# Shaping a minibinder for a type IV pilus protein

A tryptophan sits on a loop beside a helical face of our target, a type IV pilus protein from the Pseudomonas syringae group. A 65-residue minibinder starts out with its strands laid across both features. Nobody has measured binding here: every structure and outcome is a computed prediction.

Target sequence: MEISLIAHNVLVYRNALAEYAYAHKAASETVADNQLDLPTWYTRYSGVEGVIDAGRSYAFFGSPPPGLVSEMINLTRGSLAIGTATSGNLLTPSSGYVGIALPASVPNGAAVAYQ

Starting binder: RNMREVEYLGYIIWAARIGHEDYLNALAVPDKRKNEPVFYMDMPPDSTFEDIIRAGKEWIDEAEA

Here is the predicted structure of the unmutated complex.
């Protein structure tokens, strides 16, 4: 599967989760796909996962192929909300710095997009 | 305040406004011929649905040229 296809799949999923997370600020959980306002053409790829926590959404791919994080950054034109899960934090290549703390369910090494 | 889909030249433009006026707006344009997304752009937070749809149509116009 092409890296570009995976990157699009993660980003669309993050955006759908973000709407749900904004409406459910007290929730800390995974969300079933049928609860999300997903596009009619969208199918979540195997390996694309998500959680919401405290009004934020976290879409991630636990075993990312090389170049996935870079492609997600290219698609979002340098988003600071994209990076690699490192020791429980988001390592953001765009900033070159450790970003926010991630929910515990996000595995180390995952490609992550949050909002 | 949600999501809107518009068909244009065999593509489906998906326009999403998230977090309302203060957050990223999202655009993804699936390739209807392959049933796979082929274009994504975060739009500025003050983008309207019309702005997002216009950006999608512009991309499609260039892709079809």
């Amino acid at each position: 599967m092409e890296i570009s296809l995976i990157a699009h799949n993660v980003l669309v999923y993050r955006n759908a989760l973000a709407e749900y997370a904004y409406a459910h600020k007290a929730a800390s959980e995974t969300v079933a796909d049928n609860q999300l306002d997903l596009p009619t053409w969208y199918t979540r790829y195997s390996g694309v996962e998500g959680v919401i926590d405290a009004g934020r959404s976290y879409a991630f791919f636990g075993s990312p192929p090389p170049g996935l994080v870079s492609e997600m950054i290219n698609l979002t034109r340098g988003s600071l909300a994209i990076g690699t899960a490192t020791s429980g934090n988001l390592l953001t290549p765009s900033s070159g710095y450790v970003g926010i703390a991630l929910p515990a369910s996000v595995p180390n090494g995952a490609a992550v997009a949050y909002q | 305040r949600n999501m809107r889909e518009v068909e244009y030249l065999g593509y489906i433009i998906w326009a999403a406004r998230i977090g309302h006026e203060d957050y990223l707006n999202a655009l993804a344009v699936p390739d209807k011929r392959k049933n796979e997304p082929v274009f994504y752009m975060d739009m500025p937070p003050d983008s309207t649905f019309e702005d997002i749809i216009r950006a999608g149509k512009e991309w499609i116009d260039e892709a079809e040229a």

Each variant makes one or more swaps in the parent, the best binder so far, and is compared with it.

1. R17H, N35V and E36L together rank worse. In the parent, binder Arg17 and Asn35 only graze target Glu19 and Trp41, while Glu36 on the fourth strand rests against target Leu5. The variant cannot be placed reliably, so its contacts offer no explanation.

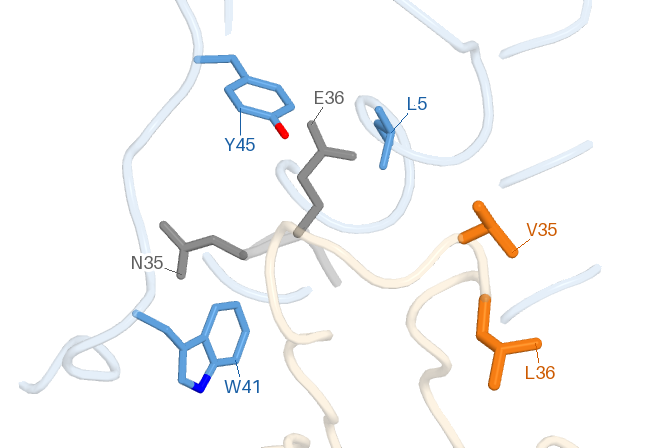
E36L and N35V laid onto the parent's pose near target Leu5 and Trp41, with old side chains gray, new ones orange and target residues blue. In every panel, a dashed line is a polar contact in that particular model; the description keeps to bonds found in a majority of the models.

2. E5N with A28G is a predicted loss. The binder's Glu5, on the first strand, hydrogen-bonds to the backbone of target Thr40, and its Ala28, on the third, lies against target Trp41. Shortening both may loosen the hold on that loop, though the variant's position is uncertain.

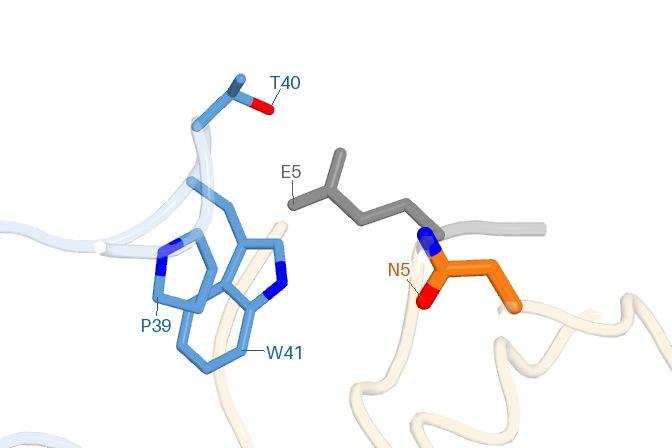
E5N beside target Pro39, Thr40 and Trp41.

3. Y40D is expected to hurt. Binder Tyr40 reaches from the fourth strand to target His8, Leu11 and Leu75, and hydrogen-bonds to Asn15. No dependable pose emerges with aspartate, whose short, charged side chain probably suits those leucines poorly.

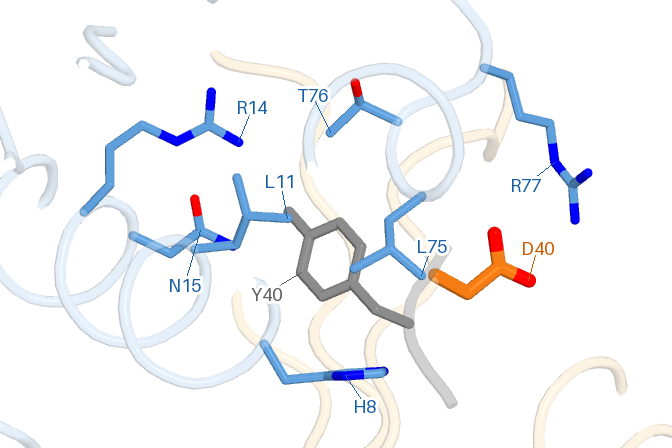
Y40D laid onto the parent's pose among target His8, Leu11, Asn15 and Leu75.

4. W14Y plus Y40M lowers predicted affinity. Binder Trp14, on the second strand, spans target Val12, Pro39 and Trp41. This variant shrinks that ring system and also removes Tyr40's ring and hydroxyl from the binder. Either could matter, and the new contacts are unresolved.

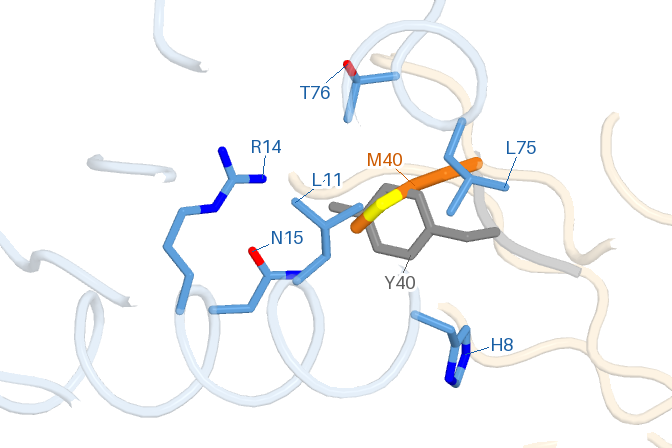
Y40M near target His8, Leu11, Asn15 and Leu75.

5. E5P, A26E and A28L are predicted to impair binding. Proline cannot reproduce the glutamate's hydrogen bond to target Thr40 and tends to disturb strands. The binder's two alanines sit against target Asn15 and Trp41, where larger groups might be crowded. Without a trustworthy pose, both ideas remain guesses.

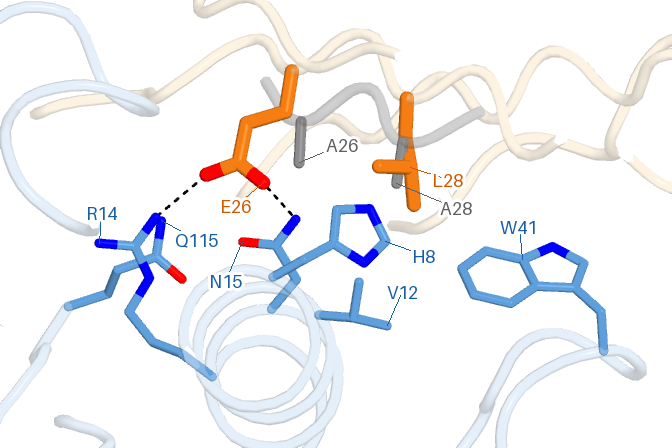
A28L and A26E near target Val12, Asn15 and Trp41.

6. With R1E, Y40L and D42Y, the design ranks worse. Besides replacing Tyr40, it removes binder Asp42, which forms a salt bridge with target Arg14, and puts a negative charge at a position that brushes target Glu19. Its placement is unclear, and no single swap can be blamed.

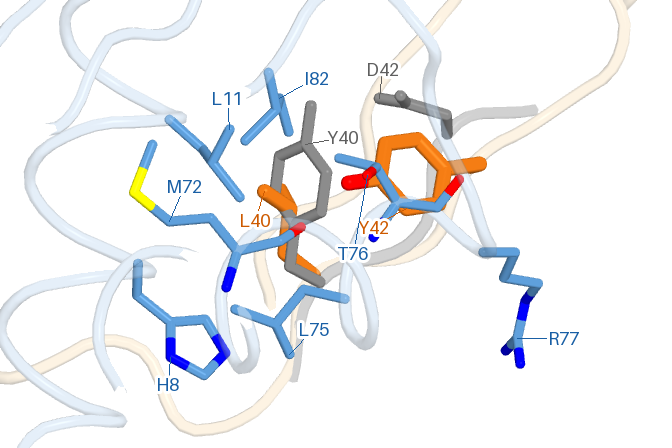
Y40L and D42Y laid onto the parent's pose near target Leu11, Leu75, Thr76 and Arg77.

7. M3W and A26S bring a large predicted gain. Binder Met3 lay against target Ala16, Glu19 and Asp37; tryptophan instead covers Asp37 and Pro39, hydrogen-bonding to Asp37's side chain and backbone. Binder Ser26 keeps alanine's contact with target Asn15 and adds a hydrogen bond for very little bulk. Nearby, binder Trp14 gains contact with Asn15 as Ile18 trades it for target Glu19 and Tyr22, while binder Glu5 loses its bond to target Thr40. The new hydrogen bonds plausibly contribute, and both swaps pass into the new parent.

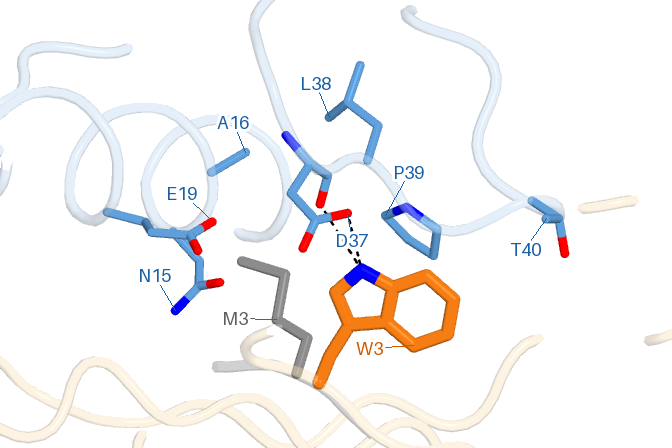
M3W beside target Glu19, Asp37 and Pro39.

8. N35F with Y40D ranks far worse. In this parent, binder Asn35 only skims target Trp41, while Tyr40 leans on target Leu11. The variant has no well-defined pose. Since Y40D was already a predicted loss alone, it is the likelier cause.

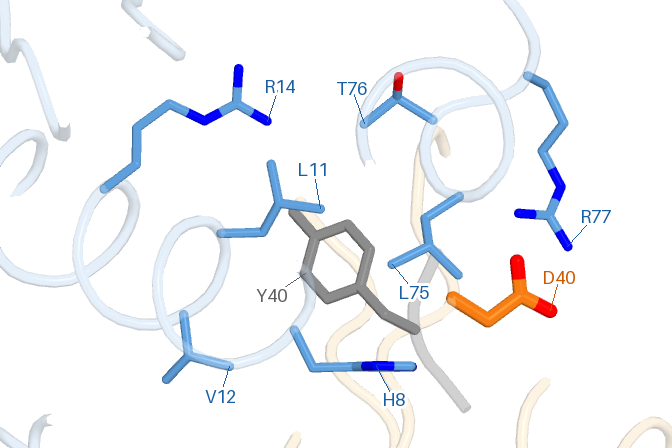
Y40D laid onto the parent's pose near target His8, Leu11 and Arg14.

9. For W3M, N35G and E36R, predicted affinity is much higher. The binder's restored Met3 gives up tryptophan's hydrogen bonds and lies along target Asp37, Leu38 and Pro39. Its Gly35 and Arg36 make no lasting contact, where their predecessors grazed target Trp41 and touched Leu5. Further along that strand, however, binder Val38 now meets target Ser4 and His8, and the backbone of binder Phe39 hydrogen-bonds to His8, although a few other contacts drop away. Glycine's flexibility may let the strand settle differently, but the swaps are not tested separately. This becomes the parent, with Ser26 retained.

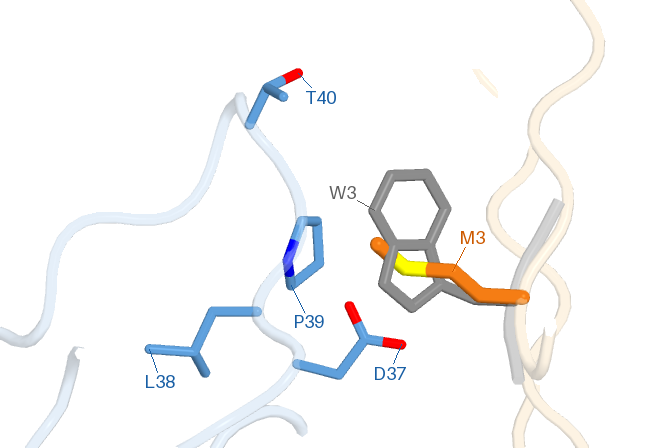
W3M along target Asp37, Leu38 and Pro39.

10. H20L and S26Q produce a large predicted loss. In a binder loop, Leu20 touches target Tyr22 as histidine did. Binder Gln26 still lies against target Asn15 but hydrogen-bonds to the backbone of Leu11 instead. Binder Trp14 also loses target Val12 and Asn15, suggesting that the longer glutamine may displace its neighbors.

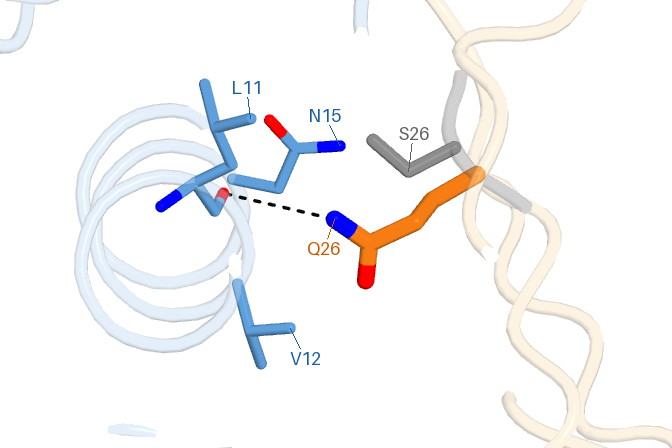
S26Q near target Leu11, Val12 and Asn15.

11. P30Y is predicted to improve binding greatly. Both proline and tyrosine contact target Trp41 from the binder's third strand, but tyrosine offers a broad aromatic surface and a backbone better suited to a strand. Binder Glu5 also shifts, exchanging a hydrogen bond to Trp41 for bonds to target Thr40 and contact with Pro39, while binder Trp14 lets go of Trp41. A better fit around this loop is the likely reason, and Tyr30 joins the parent.

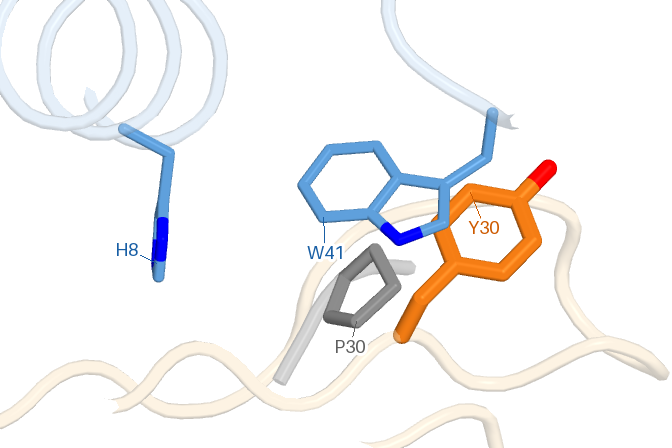
P30Y beside target Trp41 and His8.

12. I12W, W14F and P37I leave the ranking about level. Binder position 12 still touches target Trp41, and position 37 still meets His8 and Trp41. Binder Phe14 keeps target Pro39 but exchanges Val12 and Asn15 for Leu38. This patch seems to accept another combination of hydrophobic shapes. The parent stays.

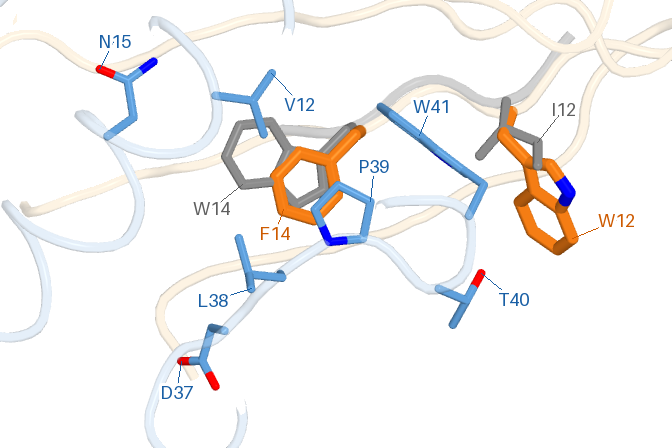
W14F and I12W near target Val12, Leu38, Pro39 and Trp41.

13. H20W, S26N and D42N are expected to hurt badly. Binder Trp20 keeps contact with target Tyr22, and Asn26 keeps a hydrogen bond to target Asn15. Neutral Asn42, though, loses the binder's salt bridge to target Arg14 and hardly reaches Thr76. The missing charge is a plausible cause, as is added bulk, since binder Ile18 loses target Glu19 and Tyr22.

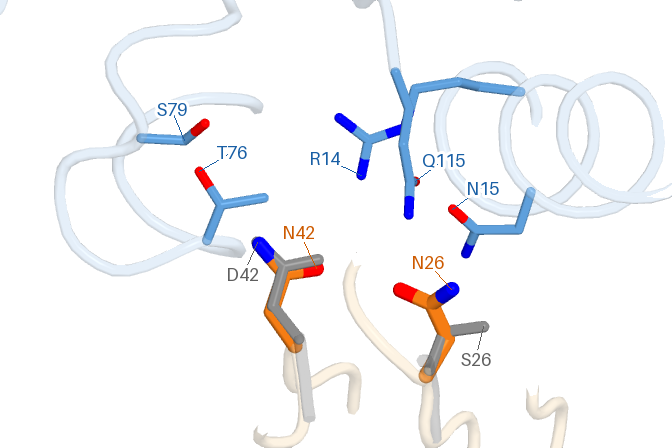
S26N and D42N near target Arg14, Asn15 and Thr76.

14. After R36K and Y40T, predicted affinity is far lower. In the current parent, binder Arg36 forms a salt bridge with target Glu2, hydrogen-bonds to Ser4 and touches Leu5; lysine loses only the Ser4 bond. Binder Tyr40 lies against target Leu11, Leu75 and Thr76 and hydrogen-bonds to Arg14, Asn15 and, through its own backbone, Arg77. Threonine reaches only target His8, which probably explains much of the drop.

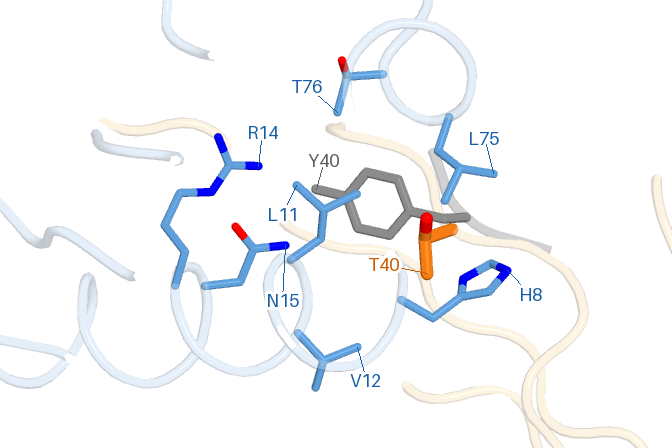
Y40T among target His8, Leu11, Arg14, Asn15 and Leu75.

15. D31S, R36E and M41R make little predicted difference. Binder position 31 has no stable target contact either way. Binder Glu36 keeps target Leu5 but loses Glu2 and Ser4, and binder Arg41 brings a like charge close to target Arg77. These contacts look less favorable and do not explain the tie. None of the swaps is kept.

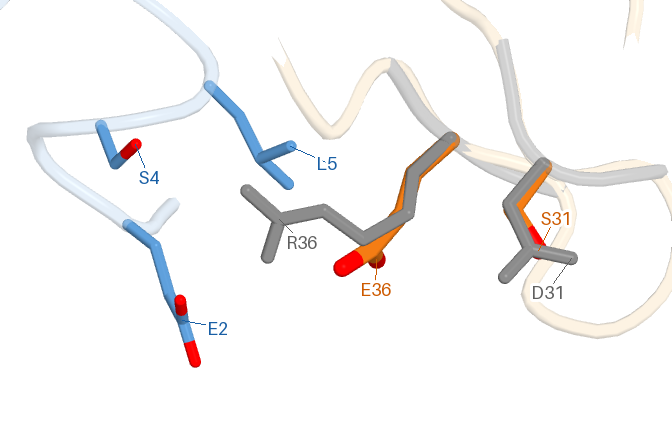
R36E and D31S, shown with target Glu2, Ser4 and Leu5.

16. R1M ranks about the same as the parent and is not carried forward. Binder Arg1 forms a salt bridge with target Glu19, whereas methionine finds no consistent partner. A charge pair at a chain end, likely mobile and wet, may be worth little.

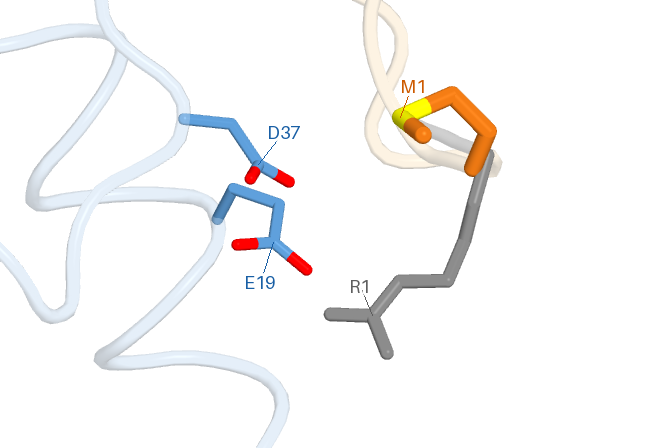
R1M near target Glu19 and Asp37.

17. I18M, Y23N and F39I amount to a predicted loss. In the binder's loop, Ile18 covers target Ala18, Glu19 and Tyr22, but methionine keeps only Ala18. Binder Tyr23 touches target Tyr22, Gly55 and Gln115 and hydrogen-bonds to Gly55's backbone; asparagine retains only Gln115. Binder position 39 stays marginal, though neighboring Tyr40 loses target Leu75 and its bond to Arg77. Thinner packing by the loop may be responsible.

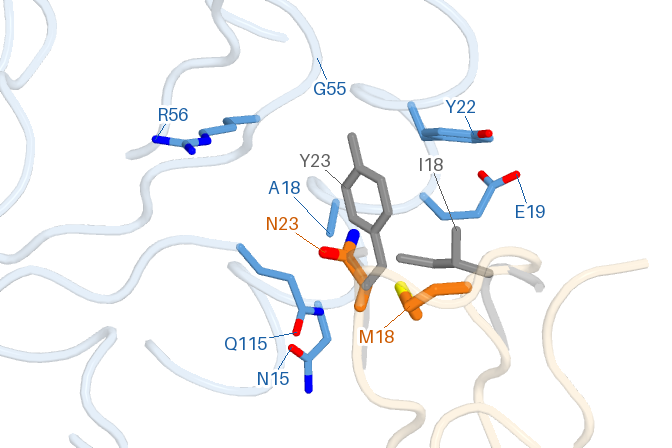
I18M and Y23N near target Ala18, Tyr22, Gly55 and Gln115.

The best design overall is variant 11, which ranks far better than the start and carries A26S, P30Y, N35G and E36R.

Final binder: RNMREVEYLGYIIWAARIGHEDYLNSLAVYDKRKGRPVFYMDMPPDSTFEDIIRAGKEWIDEAEA

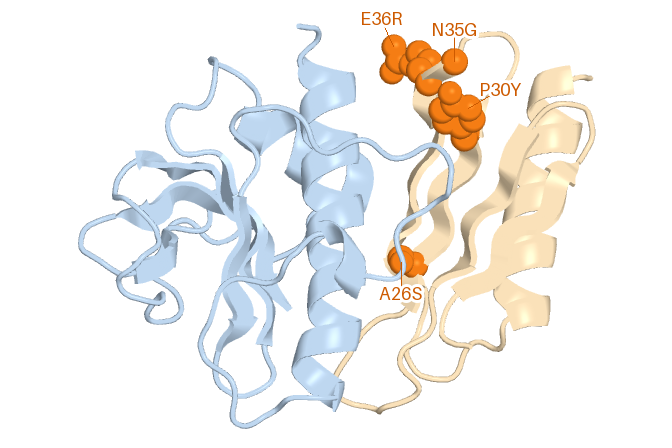
The final complex, with the target pale blue, the binder pale orange and side chains that differ from the start as orange spheres.

What does this target want? The predictions favor hydrophobic cover around its Pro39 and Trp41. Tyrosine at binder position 30 has the clearest support, while positions 12, 14 and 37 tolerate at least one other hydrophobic combination. Binder Glu5 adds hydrogen bonds to target Thr40.

Along the target's helices, they favor tyrosine at binder position 40, with a ring for Leu11 and Leu75 and a hydroxyl for the polar residues alongside. Every variant replacing it ranks worse. They also favor a small hydrogen-bonding serine at binder position 26 facing target Asn15, aspartate at 42 facing target Arg14, and binder Ile18 and Tyr23 around target Tyr22, although this evidence comes from combined swaps. The same caution applies to binder Gly35 and Arg36.

The models argue against shrinking binder position 40, enlarging 26 beyond serine or removing the charge at 42. They give little reason to chase peripheral salt bridges at binder positions 1 and 36, which can disappear with little change in predicted affinity.